Q: The target is a CENP-V/GFA domain-containing protein from an unclassified Sphingomonas, possibly just one domain of it: MTSPLSGSCHCGAVRVTIPAAPEYINDCNCSLCMTRGAIWGYFPPAAVTVAGETRNYVRADLPDPSLATHWCAVCGTTTHWLALDPGYDRMGGNMRLFDPADYAAVEIRPVDGRSWEG

The starting design is a 71-residue minibinder: GLNKNPSRKEIEKFLEELKKEVLSEKPKNPKKAKERIRRKIKEFFPNDPMLEGQYWKRIKKILDEFFKKIQ

This is the structural model for those sequences.
Amino acid sequence: MTSPLSGSCHCGAVRVTIPAAPEYINDCNCSLCMTRGAIWGYFPPAAVTVAGETRNYVRADLPDPSLATHWCAVCGTTTHWLALDPGYDRMGGNMRLFDPADYAAVEIRPVDGRSWEG
Amino acid sequence: GLNKNPSRKEIEKFLEELKKEVLSEKPKNPKKAKERIRRKIKEFFPNDPMLEGQYWKRIKKILDEFFKKIQ
Repeated sequence: MTSPLSGSCHCGAVRVTIPAAPEYINDCNCSLCMTRGAIWGYFPPAAVTVAGETRNYVRADLPDPSLATHWCAVCGTTTHWLALDPGYDRMGGNMRLFDPADYAAVEIRPVDGRSWEG
Repeated sequence: GLNKNPSRKEIEKFLEELKKEVLSEKPKNPKKAKERIRRKIKEFFPNDPMLEGQYWKRIKKILDEFFKKIQ
């Protein structure tokens, strides 16, 4: 049995709690992920607690976008993403909010998001 | 190296073909047909729930129409 892991934005106003280290981390090179400085672990939304106020962005360059990325309303640190439909079974946590030791053994997969963007 | 995902063009083609397939399908076993369609979607977006999530609204619409049709 492992304890949940907790990470926070820079200022401490937003805290993200996950049940364990993720199976893998995606390090995507698309413009959104790179400029947000985020690397993603994936979890069922019911297993993750996000405490604190966030703002979000729904990707306006897609014809029918269905996902929002979030950041701390105070310091701007990117915290997580959620699908707009609460029935989607995955969300992403920005693993940079956590101590690197918490995911030291986790594979970080570089992902070619730029080719997707066009 | 980088792990490749489908391009925007490839995803659009996949969703168009998926929609055509489910509209034309008259399965003898609806339960197996549902499992096959879900697996096809999951295999197209391997190991990238965020990318799948960007298209979930359209995917869900296709699934909902298919499941309503075969009920």

Where do they meet?

A: The binder's third helix lies against the target's Trp40, Tyr42, Leu67, Trp81, Tyr88 and Trp116, while its N-terminal loop runs along target residues Arg109 to Asp112. All structures and binding changes here come from computation on predicted interfaces, not from measurement. Substitutions are always in the binder, and each variant is compared with the reference, the best design so far.

Q: What does R8Q/M50A/E52L do? The binder's Arg8 forms a salt bridge with the target's Asp61, Met50 sits among Cys33, Trp40, Leu67 and Trp81, and Glu52 hydrogen-bonds to Tyr88.

A: The predicted effect is strongly negative. Ala50 reaches only Trp81, Leu52 touches Tyr88 without the hydrogen bond, and Gln8 trades its salt bridge for a bond to the target's Trp116 backbone. An underfilled hydrophobic pocket is a likely cost, though any of these could contribute.

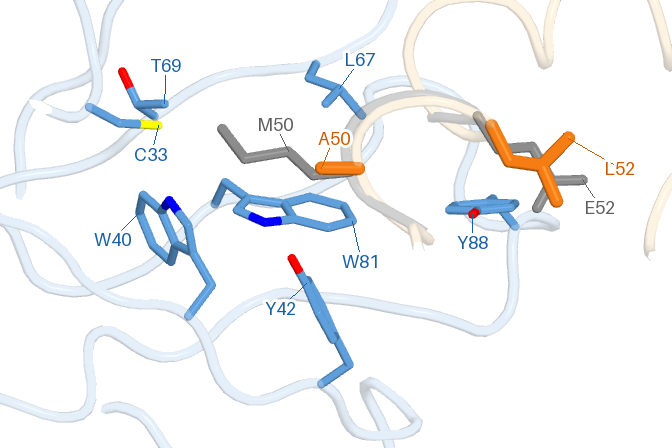
M50A and E52L near the target's Trp40, Leu67, Trp81 and Tyr88, with old side chains gray, new ones orange and target residues blue. Each close-up shows one of several predicted models, with close polar atoms joined by dashes; the description keeps to bonds found in a majority of the models.

Q: And L2M/L51I/Q54N? Leu2 rests on the target's Pro110 and Asp112, Leu51 on Trp116, and Gln54 on Leu62 and Leu67, with a backbone hydrogen bond to Ser66.

A: This is predicted to diminish binding greatly. Ile51 still meets Trp116, but Met2 keeps only Pro110 and the shorter Asn54 only Leu62. The binder's Asn3 also loses hydrogen bonds, suggesting that both loop and helix fit more loosely.

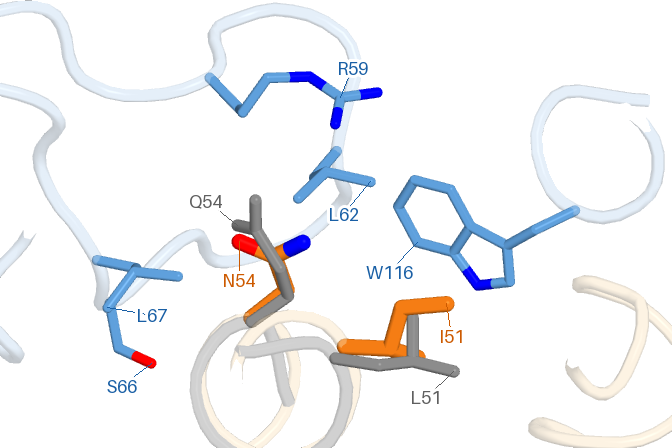
Q54N and L51I with the target's Leu62, Ser66, Leu67 and Trp116.

Q: How about N47F/M50Q/Y55R? Asn47 has backbone hydrogen bonds with the target's Tyr24, Asn26 and Arg109, Met50 fills its pocket, and Tyr55 lies against Trp116 and bonds to it.

A: The predicted effect is severely negative, and the binder cannot be placed reliably. Putting a polar amide in the hydrophobic pocket may hurt, as may removing the ring beside Trp116.

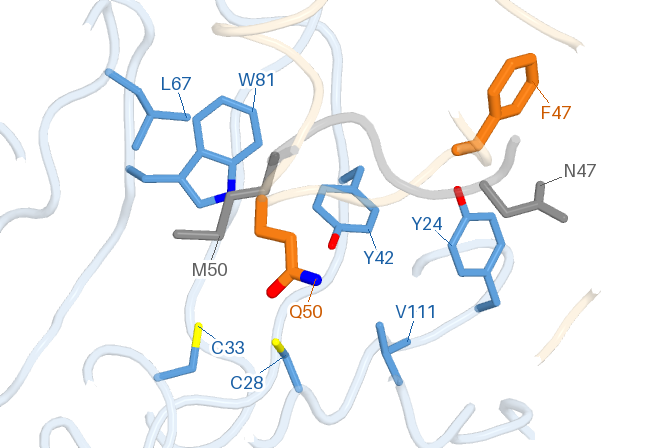
N47F and M50Q overlaid on the earlier design's pose, near the target's Tyr24, Cys33, Leu67 and Trp81.

Q: What happens with N3D/R8D? Asn3 hydrogen-bonds to the target's Arg109 and pairs backbones with Pro110 and Asp112. Arg8 touches Trp116 as well as Asp61.

A: These substitutions are predicted to diminish binding sharply, leaving no dependable binding geometry. The new negative charges might be repelled by the target's Asp61 and Asp112.

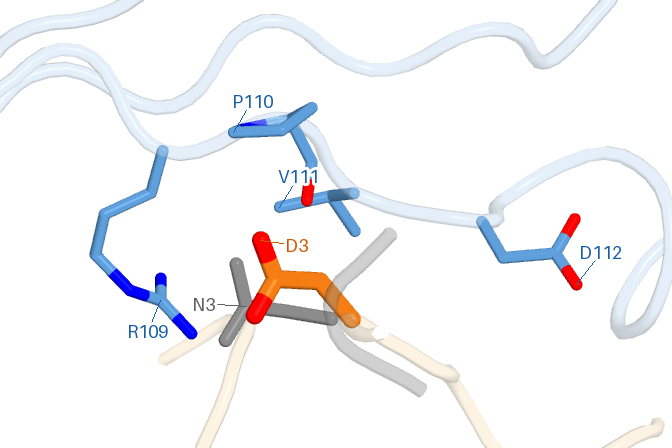
N3D overlaid on the earlier design's pose, beside target residues Arg109 to Asp112.

Q: What about L51V/E52K, where Leu51 contacts the target's Trp116 and Glu52 bonds to Tyr88?

A: Here the predicted effect is negative. Both new side chains keep those neighbors, but Lys52 lacks the hydrogen bond. That loss may matter, and valine is also less suited to a helix than leucine.

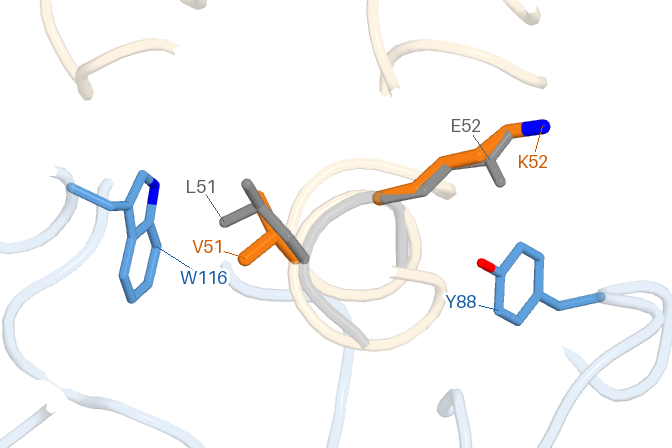
E52K and L51V with the target's Tyr88 and Trp116.

Q: How does G53F/Q54L/R58K fare? Gly53 only grazes the target's Ser66, Leu67 and Tyr88, Gln54 lies on Leu62 and Leu67, and Arg58 scarcely reaches Asp64.

A: It is predicted to diminish binding heavily, and the arrangement of the complex becomes uncertain. Phenylalanine may be too large for the space over position 53, although the other substitutions cloud that reading.

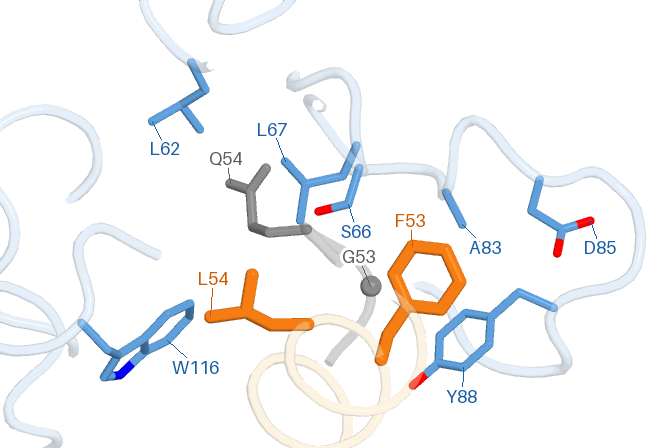
G53F and Q54L near the target's Leu62, Ser66, Leu67 and Tyr88.

Q: And N3Y/G53A? Asn3 bonds to the target's Arg109, and Gly53 has only those glancing contacts.

A: The pair is predicted to boost binding and becomes the reference. Tyr3 keeps the backbone pairing, spreads over the target's Arg109, Pro110 and Val111, and hydrogen-bonds to Glu107. Ala53 nestles against Trp81 and Tyr88, probably filling a small gap while steadying the helix. Elsewhere, the binder's Arg38 and Lys42 gain salt bridges to Asp89, while Arg8 loses its bridge to Asp61. Neither substitution can be credited alone.

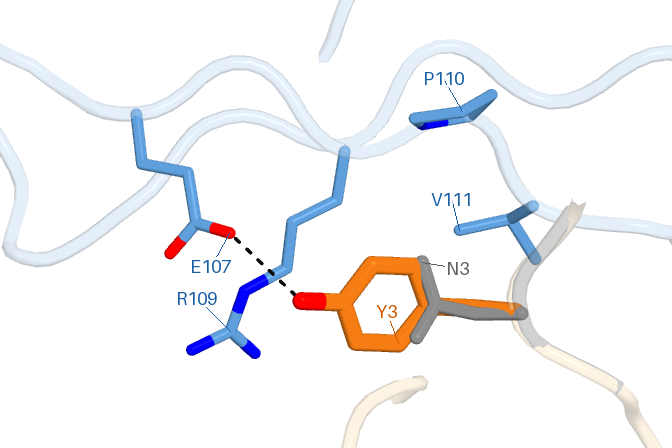
N3Y with the target's Glu107, Arg109, Pro110 and Val111.

Q: What does N5T/N47V/Q54E do to that reference? Asn5 brushes the target's Val111 to Gly113, Asn47 bonds with Asn26 and Arg109, and Gln54 now touches Leu62, Leu67 and Trp116.

A: The predicted effect is negative. Thr5 gains a hydrogen bond to the target's Asp112 backbone, but Val47 loses Arg109 and Glu54 loses Trp116. A charge against leucines may also be unfavorable.

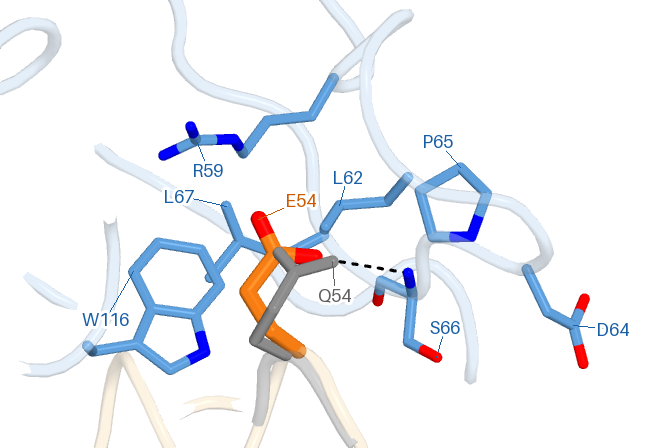
Q54E among the target's Leu62, Ser66, Leu67 and Trp116.

Q: What about N5T/K34M/K42R? Asn5 has only light contacts, Lys34 has no lasting ones, and Lys42 pairs with the target's Asp89.

A: The predicted effect is positive, so these join N3Y/G53A in the reference. Thr5 rests on the target's Asp112 and bonds to its backbone. Arg42 keeps the salt bridge and lies against the target's Arg90 despite their like charges, while Met34 stays off the interface. The added contacts plausibly help, but their shares are unknown.

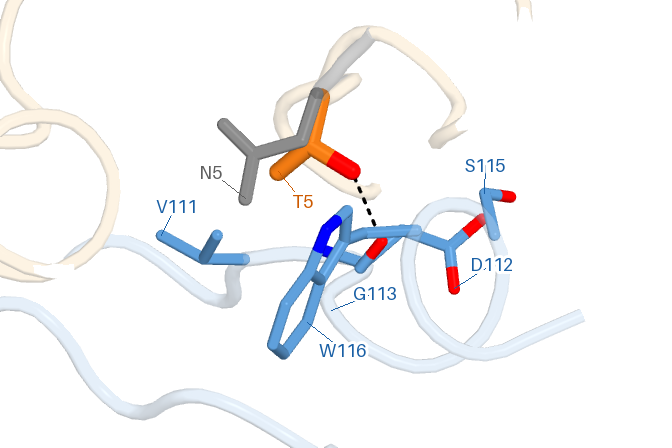
N5T near the target's Val111, Asp112 and Gly113.

Q: And K26R/E35R, where neither original residue keeps contact with the target?

A: The predicted effect is essentially neutral, and the reference stays. Neither arginine engages the target, which probably explains the indifference.

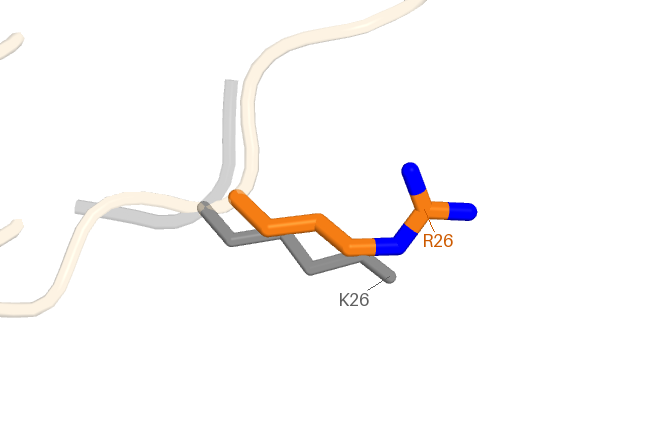
K26R, with no target residue near enough to appear.

Q: How about E21L/Q54E? Glu21 is off the interface, and in this reference Gln54 leans on the target's Arg59 and Leu67.

A: A large negative effect is predicted. Glu54 adds hydrogen bonds to Ser66 but gives up both packing contacts, apparently a poor exchange. Leu21 makes no steady contact, though it could affect the binder's own fold.

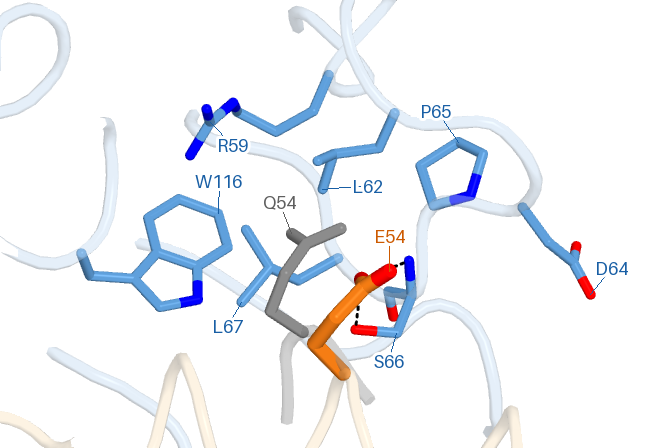
Q54E with the target's Arg59, Ser66 and Leu67.

Q: What comes of M50S/Q54L? Met50 occupies the target's pocket around Trp40 and Trp81, and Gln54 meets Arg59 and Leu67.

A: The variant is predicted to diminish binding substantially. Ser50 hardly touches the pocket, Leu54 shifts to Leu62, Ser66 and Trp116, and the binder's Ala53 loses Trp81. As with M50A, a small side chain probably leaves a costly cavity.

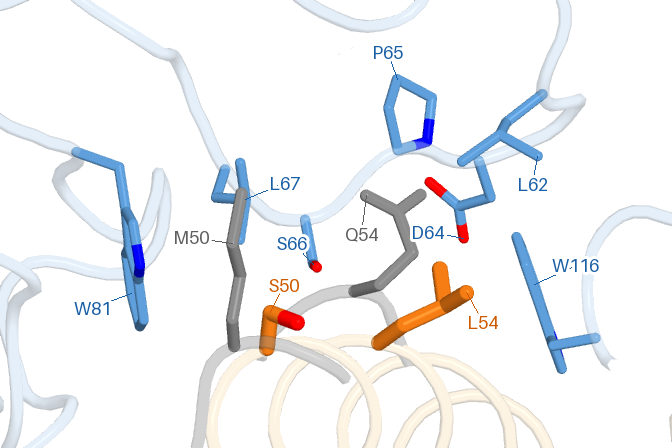
Q54L and M50S near the target's Leu62, Leu67, Trp81 and Trp116.

Q: And E35R/N47V/Q54E? Glu35 has no stable partner, Asn47 rests on the target's Tyr24 and Arg109, and Gln54 on Arg59 and Leu67.

A: This combination is predicted to diminish binding. Arg35 remains unengaged, and Val47 keeps only its backbone bond to Asn26. Glu54 holds its packing this time and adds Leu62, so lost packing there cannot explain every glutamate variant. The recurring N47V/Q54E pair is the likely source, but its members cannot be separated.

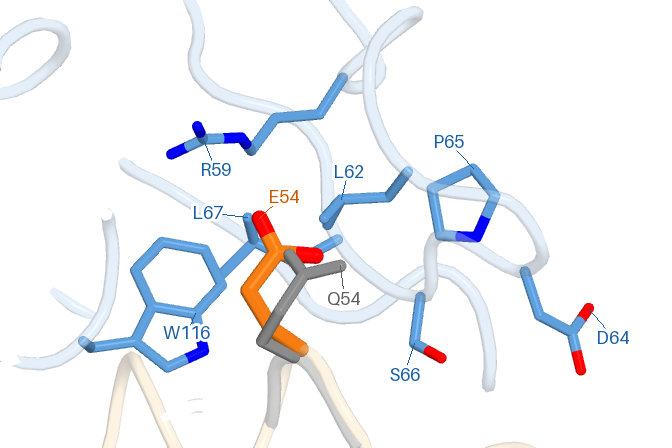
Q54E beside the target's Arg59, Leu62 and Leu67.

Q: What does Y3F/P49Y/L51I do? Tyr3 bonds to the target's Glu107, Pro49 sits against Tyr42, Trp81 and Arg90, and Leu51 against Trp116.

A: The predicted effect comes out negative. All keep their packing partners, but Phe3 has no hydroxyl for Glu107, and the binder's Glu52 loses the salt bridge it makes with Arg90 in the reference. Those polar losses may be responsible, or proline may simply start the helix better.

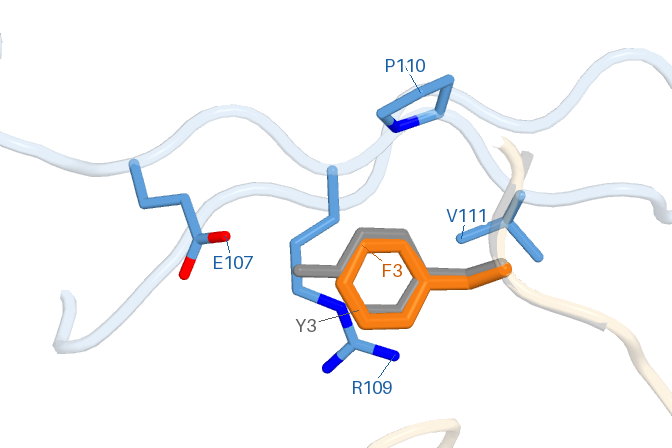
Y3F with the target's Glu107, Arg109, Pro110 and Val111.

Q: How about Y3F/L51P/A53G? Tyr3 reaches the target's Glu107, Leu51 touches Trp116, and Ala53 meets Trp81 and Tyr88.

A: It is predicted to diminish binding drastically, with no trustworthy placement of the binder. Proline and glycine both tend to destabilize helices, so the main binding helix may be disrupted.

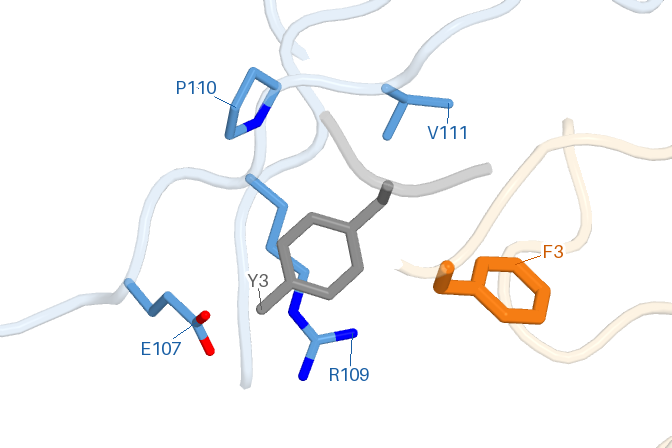
Y3F overlaid on the earlier design's pose, near the target's Glu107 and Arg109 to Val111.

Q: And Y3L/T5N/W56K? Tyr3 and Thr5 hold the target's stretch from Glu107 to Asp112, while Trp56 bonds to Asp85 and lies on Tyr88.

A: The predicted effect is strongly negative, and no convincing complex emerges. Removing aromatic rings from both loop and helix probably weakens separate footholds at once.

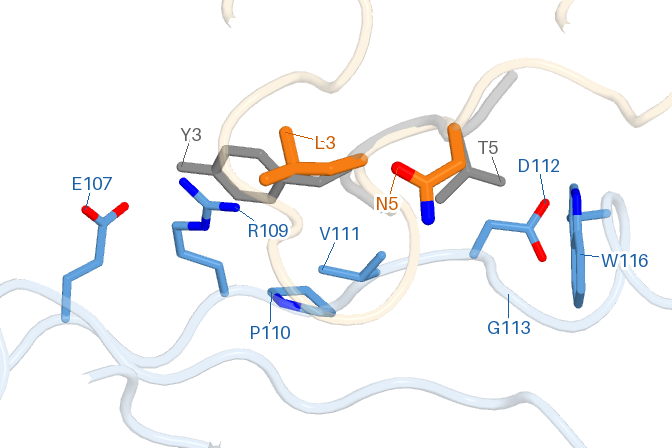
Y3L and T5N near the target's Glu107, Arg109, Val111 and Asp112.

Q: Which design is best overall?

A: The one carrying N3Y/N5T/K34M/K42R/G53A, which has a confidently modelled interface and is predicted to bind better than the start: GLYKTPSRKEIEKFLEELKKEVLSEKPKNPKKAMERIRRKIREFFPNDPMLEAQYWKRIKKILDEFFKKIQ

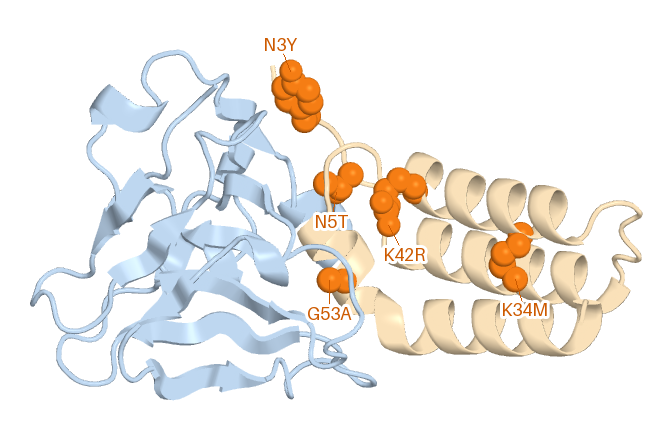
The whole final complex, with the target pale blue, the binder pale orange and side chains that differ from the start as orange spheres.

Q: What does this target want from a binder?

A: The predictions favor an intact helix with a long hydrophobic side chain, Met50, in the target's Cys33, Trp40, Leu67 and Trp81 pocket, and a small Ala53 against Trp81 and Tyr88. Around these, they favor binder residues Pro49 near Tyr42, Leu51 and Tyr55 on Trp116, neutral Gln54 on Leu67, and Trp56 by Asp85. Polar support comes from the binder's Asn47 near Asn26, Glu52 with Tyr88 and Arg90, Lys57 with Asp64, and Arg42 with Asp89. In the loop, they favor Tyr3 reaching the target's Glu107 and Thr5 bonding to Asp112.

They disfavor small or polar residues at binder position 50, a bulky ring at 53, replacing Gln54, acids at 3 and 8, and new helix breakers. Since every variant combines substitutions, these preferences for single positions remain inferences.